A nanobody against a Histoplasma FAS1 domain protein

We start with a nanobody that uses two loops, CDR1 and CDR2, to grip a patch of helices and loops on a FAS1 domain-containing protein from Histoplasma.

The target sequence is: MGDNNDRPQGEGNDPDEKVQSLLYISDILSKTREVNIFSSLTRDIEAVSTRFNNGTENSIVLAPLNSAIHGLPRKPWEDPADYRDFGEAAYTSKEGEARAEKNLKHFVEAHIVPMCPWPSQETVKTVGGRAIYWKKEDDGKVYIYPDKIEVLKIMTQASNGEVWILNRVINYL

The starting nanobody is: QVQLVETGGGLVQPGGSLRLSCTASGFLFKFKTMTWYRQAPGKQRELVAVIEGFNIGINYTDSVRGRFTISRDNTKNMVYLQMNSLKPEDTAVYYCNVEGNSSWGQGTQVTVSS

Folding the sequences together gives this model.
């Protein structure tokens, strides 16, 4: 019951929070330029886009910076196993296109916590099935484990959850 | 079959603006890198701007950087080129294409003259 004080400092602790609760996660994402690549990926997946516009489903969206996505060794819809199995044509056939769509969905869903609030040190599974927890460390920073990914800030509270900005992607492979 | 249709060209004065559109079909558009090219009379076709799938990477040839903006709409299968501060040297037929495709559309003529 008392873990919320360990959350990273950011927008959303303001007396104006009631005004911001009229917004959905989809509105917050569309206005957050530092994660606009991730935001674009979420809009391509109907189930995810619908969830972020749904007032009855609560989520915490773990949105990686554009620079974190640029730093990936492959595109979010690419999986090294697909290149081993299918070669250079892994994504060029009709079956390859479906494979890319499945991989993209998996990438995005690894970044969605299907609850809000999320207590400190409580392990949850993301929609994509990744087991993660967060903790505020002695340096004053908040990290997501097991990969120790820094949470840079939490955006203004939405009516259906929160958007957390990450310095790296959640492990999705 | 890949099909690419360029529109939006026209005659403008130096300093003017145009917005080119490219309608794409016959491939899975949203994952593919799209490129705008241009070809002036008597010259080879040259790259103008590149946009990767889901806007992950965007690049421009040096002569248009800061003046042209490439964008895409995955729901409409369209790529755009917003051209501002146009110069006479921008006069060319403009083409869009998708990575790996060797066929070209008809292009759209942009003429910048005083």

Numbering runs sequentially along each chain and follows no antibody scheme. The nanobody's Phe31 and Phe54 flank the target's Trp77 and Leu104, while its Lys30 and Glu52 form salt bridges nearby. All structures and binding verdicts here come from computed models of the interface, not from measurement.

Round one is I56M, in CDR2. Ile56 lies against the target's Lys75, Pro76 and Trp77, and hydrogen bonds through its backbone to His70. Computed binding is essentially unchanged. Methionine keeps those contacts and also reaches Ile69, for no apparent gain, so the starting design remains the current lead.

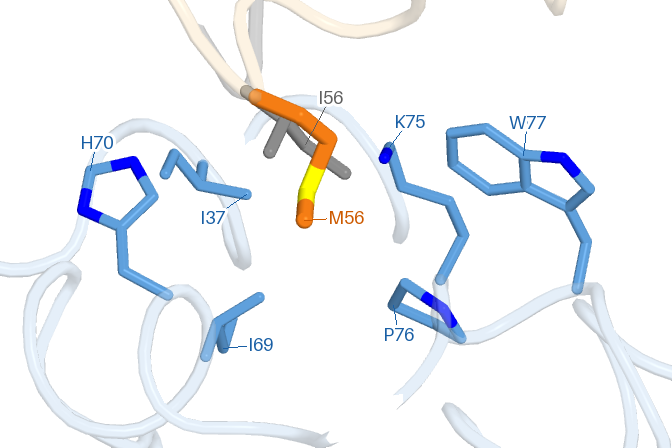
I56M near Ile69, His70, Lys75 and Trp77, with the old side chain gray, the new one orange and target residues blue. Dashes in these pictures mark polar contacts in a single prediction; only those that persist from model to model count as bonds in the text.

Round two pairs F31P with F54V. Both phenylalanines touch the target's Trp77 and Leu104, with Phe31 also meeting Ala100 and Glu101, and Phe54 meeting Leu41 and Asp44. The variant scores far below the current lead. The model cannot place it reliably, probably because two large hydrophobic surfaces vanish together.

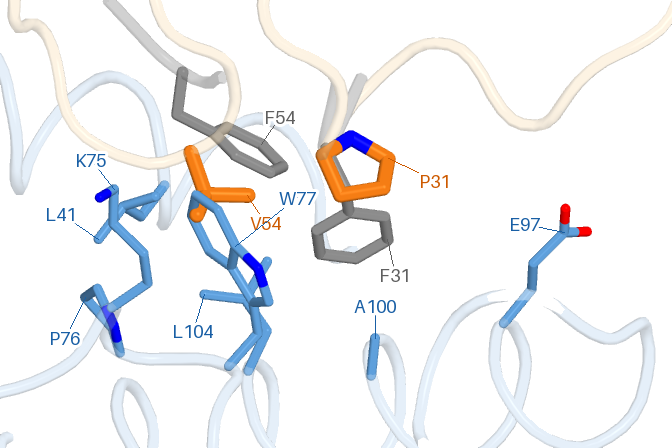
F31P and F54V laid onto the earlier pose, near target Leu41, Trp77 and Leu104.

Round three combines L28G and G53P. Leu28 rests on the target's Glu97, and Gly53 only grazes Trp77. Computed binding goes up, and this becomes the current lead. Pro53 now sits against Trp77, while Gly28 just brushes Thr92 and Glu97. Proline may stiffen CDR2 and glycine may let CDR1 settle, but we cannot divide the credit.

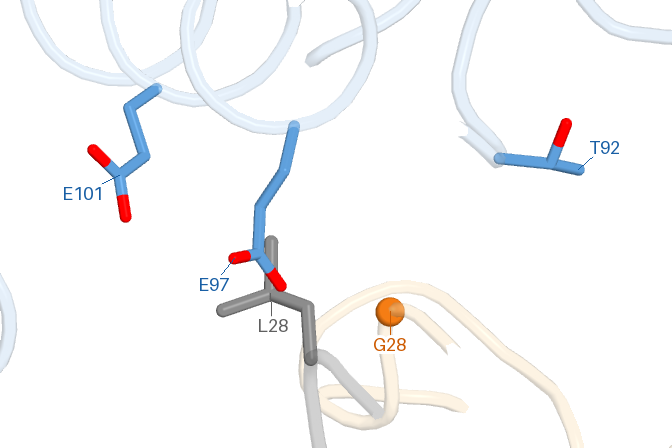
L28G beside target Thr92, Glu97 and Glu101.

Round four brings F31Y and F54W. Phe31 now touches the target's Glu97 along with its earlier partners, and Phe54 spans Leu41, Asp44, Trp77 and Leu104. The calculation disfavors the pair. Tyr31 keeps the same neighbors, while Trp54 loses Leu104. Perhaps the hydroxyl or the larger ring fits poorly.

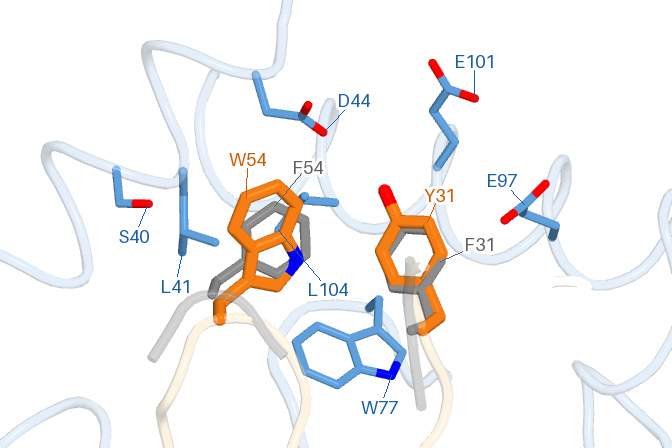
F31Y and F54W among target Leu41, Asp44, Trp77 and Leu104.

In round five we have F31L and K32L. Phe31 lies between the target's Trp77 and the helix carrying Leu104, and Lys32 leans on Thr92. This is expected to hurt. Leu31 picks up Tyr91 but loses Glu101 and Leu104, and Leu32 finds no lasting partner. Lys30 and Phe54 also let go of target Asp44, suggesting a wider shift.

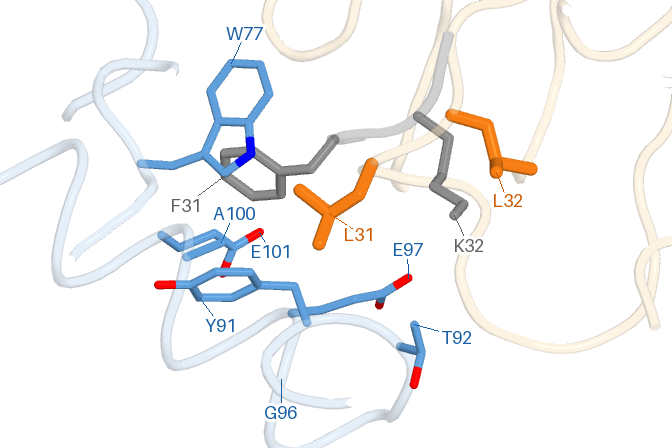
F31L and K32L near target Trp77, Tyr91, Thr92 and Glu97.

Round six is E52Q alone. Glu52 forms a salt bridge with the target's Lys75. The substitution is favored by the calculation and joins the current lead. Gln52 makes only light contact with Lys75, but the nanobody's Asn55 gains Ile37 and a hydrogen bond to the Asn36 backbone, while Phe54 trades Leu104 for Ser40. Releasing the bridge may let CDR2 settle against that helix, and shedding a negative charge may suit an acidic site.

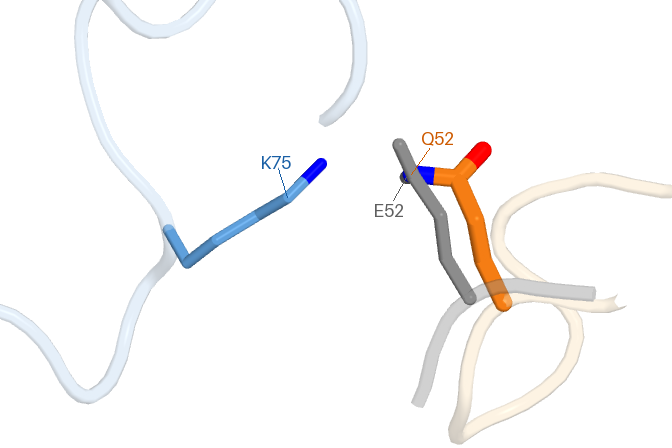
E52Q beside target Lys75.

Round seven tries F54N with I56L. Phe54 covers the target's Ser40, Leu41, Asp44 and Trp77, while Ile56 touches Ile37, Lys75 and Trp77 and bonds to His70. Computed binding goes down. Asn54 keeps only Leu41 and Trp77, Leu56 loses Ile37 and His70, and the bridge from Lys30 to Asp44 disappears. A small polar side chain probably cannot replace the ring, though leucine may share the blame.

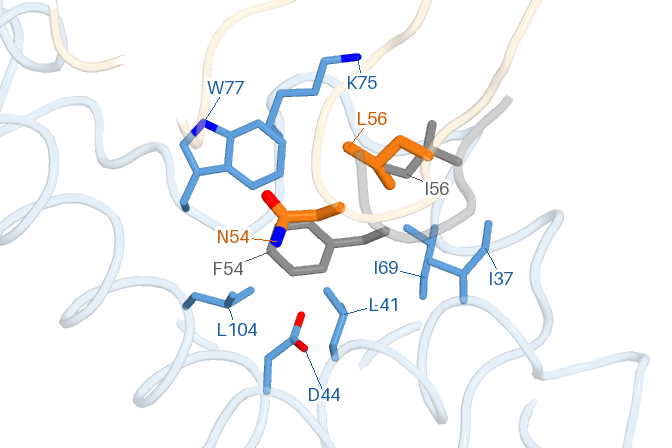
F54N and I56L near target Ile37, Leu41, Asp44 and Trp77.

Round eight is G28E, where the glycine skims the target's Thr92 and Glu97. It scores below the current lead. Glu28 contacts both and hydrogen bonds to the Ser93 backbone, but it puts a negative charge beside Glu97. Repulsion, or the loss of glycine's flexibility, plausibly outweighs the added contact.

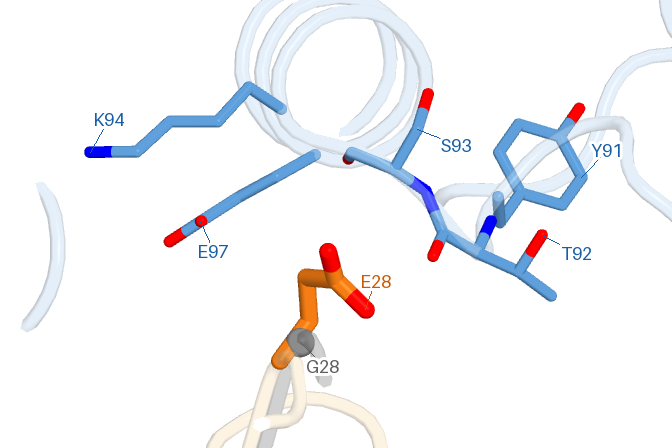
G28E near target Thr92, Ser93 and Glu97.

Round nine introduces G28Y and F31Y. Gly28 has little contact with the target, whereas Phe31 meets Trp77 and the helix from Glu97 to Leu104. The pair is expected to hurt. Tyr28 lies against Glu97 and hydrogen bonds to Glu101, while Tyr31 loses Glu97 and Asn55 slips off Ile37. The added bulk may displace the loops.

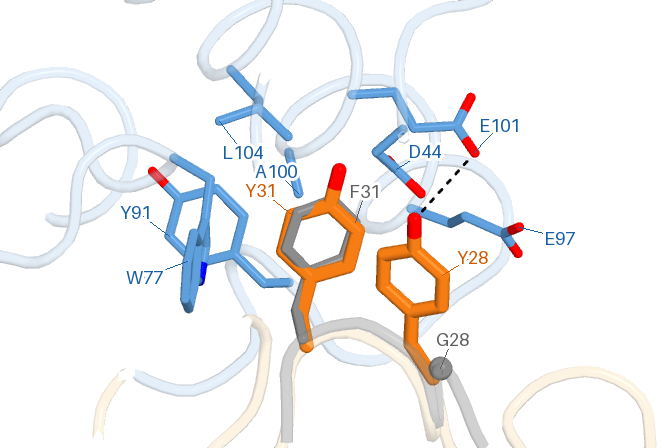
G28Y and F31Y near target Trp77, Glu97 and Glu101.

For round ten, the substitutions are F31W and N55F. Phe31 occupies its site beside the target's Trp77, and Asn55 touches Asn36 and Ile37. Computed binding falls. Trp31 keeps all of phenylalanine's partners, whereas Phe55 gives up its contacts and backbone-directed hydrogen bond for Ser40 alone. That loss could explain the result, but tryptophan is not cleared.

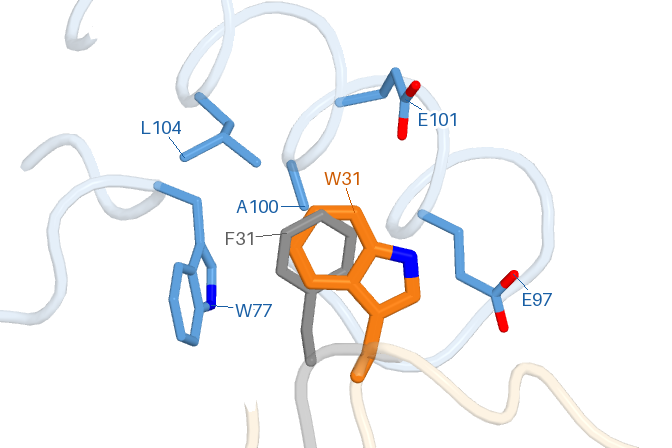
F31W among target Trp77, Glu97, Glu101 and Leu104.

Round eleven joins K30H and F54I. Lys30 bridges the target's Asp44 and Glu101, and Phe54 lies across Ser40, Leu41, Asp44 and Trp77. The calculation strongly disfavors this variant and finds no dependable binding arrangement. Histidine is shorter and mostly neutral, so the likely cause is losing a charged anchor and an aromatic one at once.

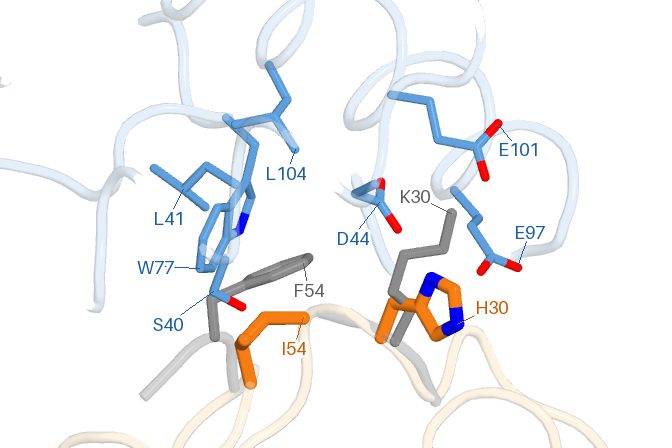
K30H and F54I laid onto the earlier pose, near target Asp44, Trp77 and Glu101.

Round twelve tests P53Y and N55Y. Pro53 sits against the target's Trp77, and Asn55 against Asn36 and Ile37. The variant scores below the current lead. Tyr53 reaches Leu41, Trp77 and Leu104 and hydrogen bonds to Asp44, but Phe54 loses Leu41 and Asp44, and Tyr55 hardly reaches Ser40. The new ring at 53 seems to compete with its neighbor for the same surface.

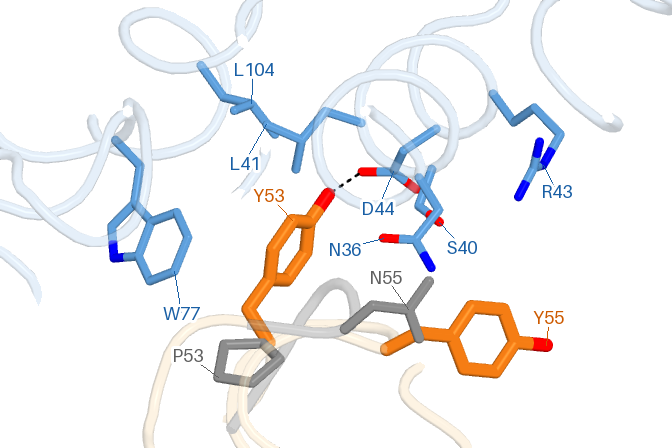
P53Y and N55Y near target Ser40, Leu41, Asp44 and Trp77.

Round thirteen makes F27M and F31G. Phe27 only brushes the target's Thr92, while Phe31 is lodged between Trp77 and the helix carrying Leu104. Computed binding drops sharply. No reliable placement emerges, and stripping the well-embedded ring from position 31 is the likelier cause, though neither change is tested alone.

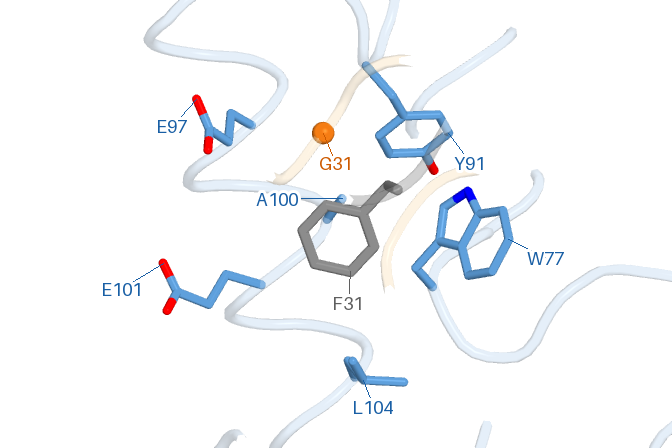
F31G near target Trp77, Ala100 and Leu104.

Round fourteen couples N55L with I56M. Asn55 contacts the target's Asn36 and Ile37, and Ile56 meets Ile37, Lys75, Trp77 and His70. This is expected to help, and both substitutions enter the current lead. Leu55 lies along Asn36 and Ser40, Met56 exchanges Trp77 for Ile69 while keeping the His70 bond, and Lys30 gains a backbone hydrogen bond to Glu97. Methionine alone made no difference in the starting design, so the gain may come from leucine or from the combination.

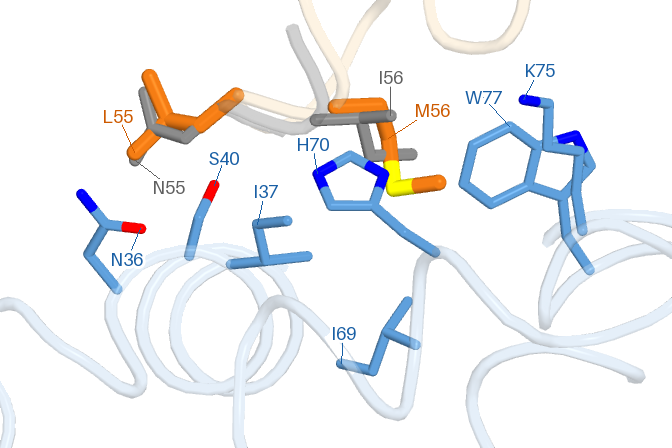
N55L and I56M near target Asn36, Ile37, Ser40 and Ile69.

Round fifteen is K30S. Lys30 forms salt bridges with the target's Asp44 and Glu101, besides its backbone bond to Glu97. The calculation disfavors the change. Ser30 keeps the backbone bond and adds a side-chain bond to Glu97, but that apparently cannot make up for the lost bridges.

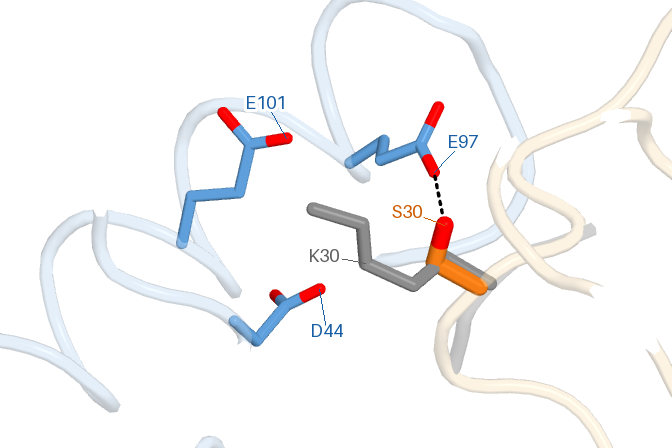
K30S near target Asp44, Glu97 and Glu101.

Round sixteen puts K30I in place of that same lysine between the target's Asp44 and Glu101. Computed binding goes down. Ile30 retains the backbone bond and rests against Glu97, with no bridges. Since polar and hydrophobic replacements both lose ground, lysine's charge and reach probably matter.

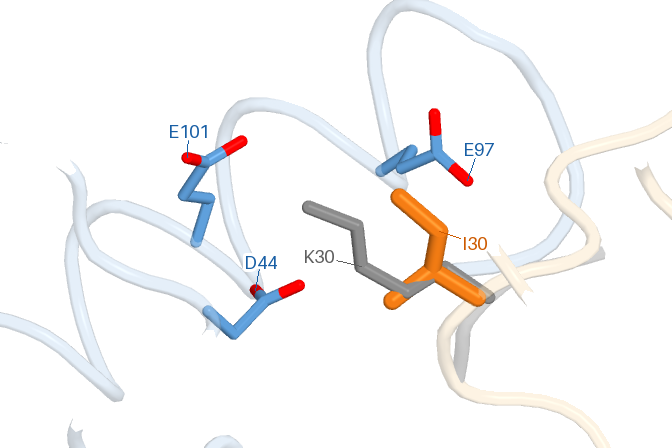
K30I near target Asp44, Glu97 and Glu101.

Round seventeen combines G28A and F29Q. In the current lead, Gly28 hydrogen bonds backbone to backbone with the target's Thr92, and the Phe29 backbone bonds to Glu97. The pair is expected to hurt. Ala28 touches Glu97 instead, Gln29 has no persistent contact, and Lys30 loses its backbone bond to Glu97. Either substitution could have altered the loop shape that supports these bonds.

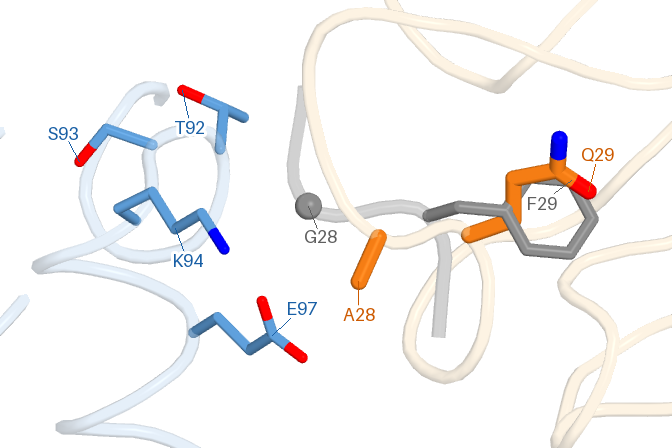
G28A and F29Q near target Thr92, Ser93 and Glu97.

The best design overall is therefore the one from round fourteen, carrying L28G, E52Q, G53P, N55L and I56M. It scores far above the start, although its predicted interface is only moderately confident.

Its sequence is: QVQLVETGGGLVQPGGSLRLSCTASGFGFKFKTMTWYRQAPGKQRELVAVIQPFLMGINYTDSVRGRFTISRDNTKNMVYLQMNSLKPEDTAVYYCNVEGNSSWGQGTQVTVSS

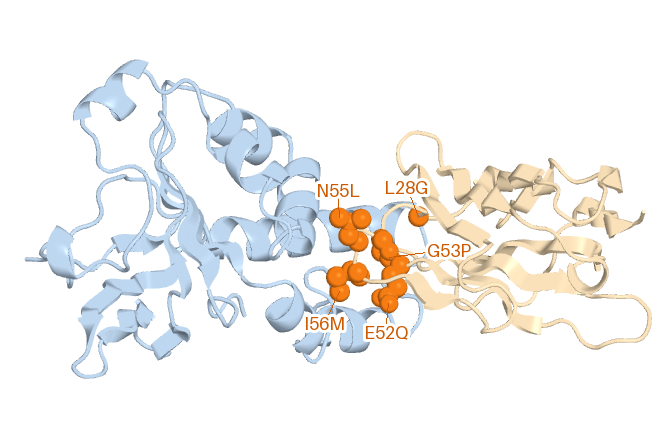
The final complex, with the target pale blue, the nanobody pale orange and the substituted side chains as orange spheres.

So what does this target want? The predictions favor phenylalanines at nanobody positions 31 and 54, flanking the target's Trp77, and a lysine at 30 that reaches Asp44 and Glu101. In CDR1 they favor glycine at 28, with backbone bonds from the loop to Thr92 and Glu97. In CDR2 they favor neutral glutamine at 52, which in the final model hydrogen bonds to Lys75, and compact proline at 53 against Trp77. Leucine at 55 and methionine at 56 together cover the target's surface from Asn36 and Ser40 to Ile69.

They disfavor removing the charge at 30 or adding an acid at 28. Variants with bulky rings at 28, 53 or 55, or with either central phenylalanine replaced, also score lower, though always with a second substitution present. Extra contacts alone are a poor guide here, since several variants gain them while their computed binding falls.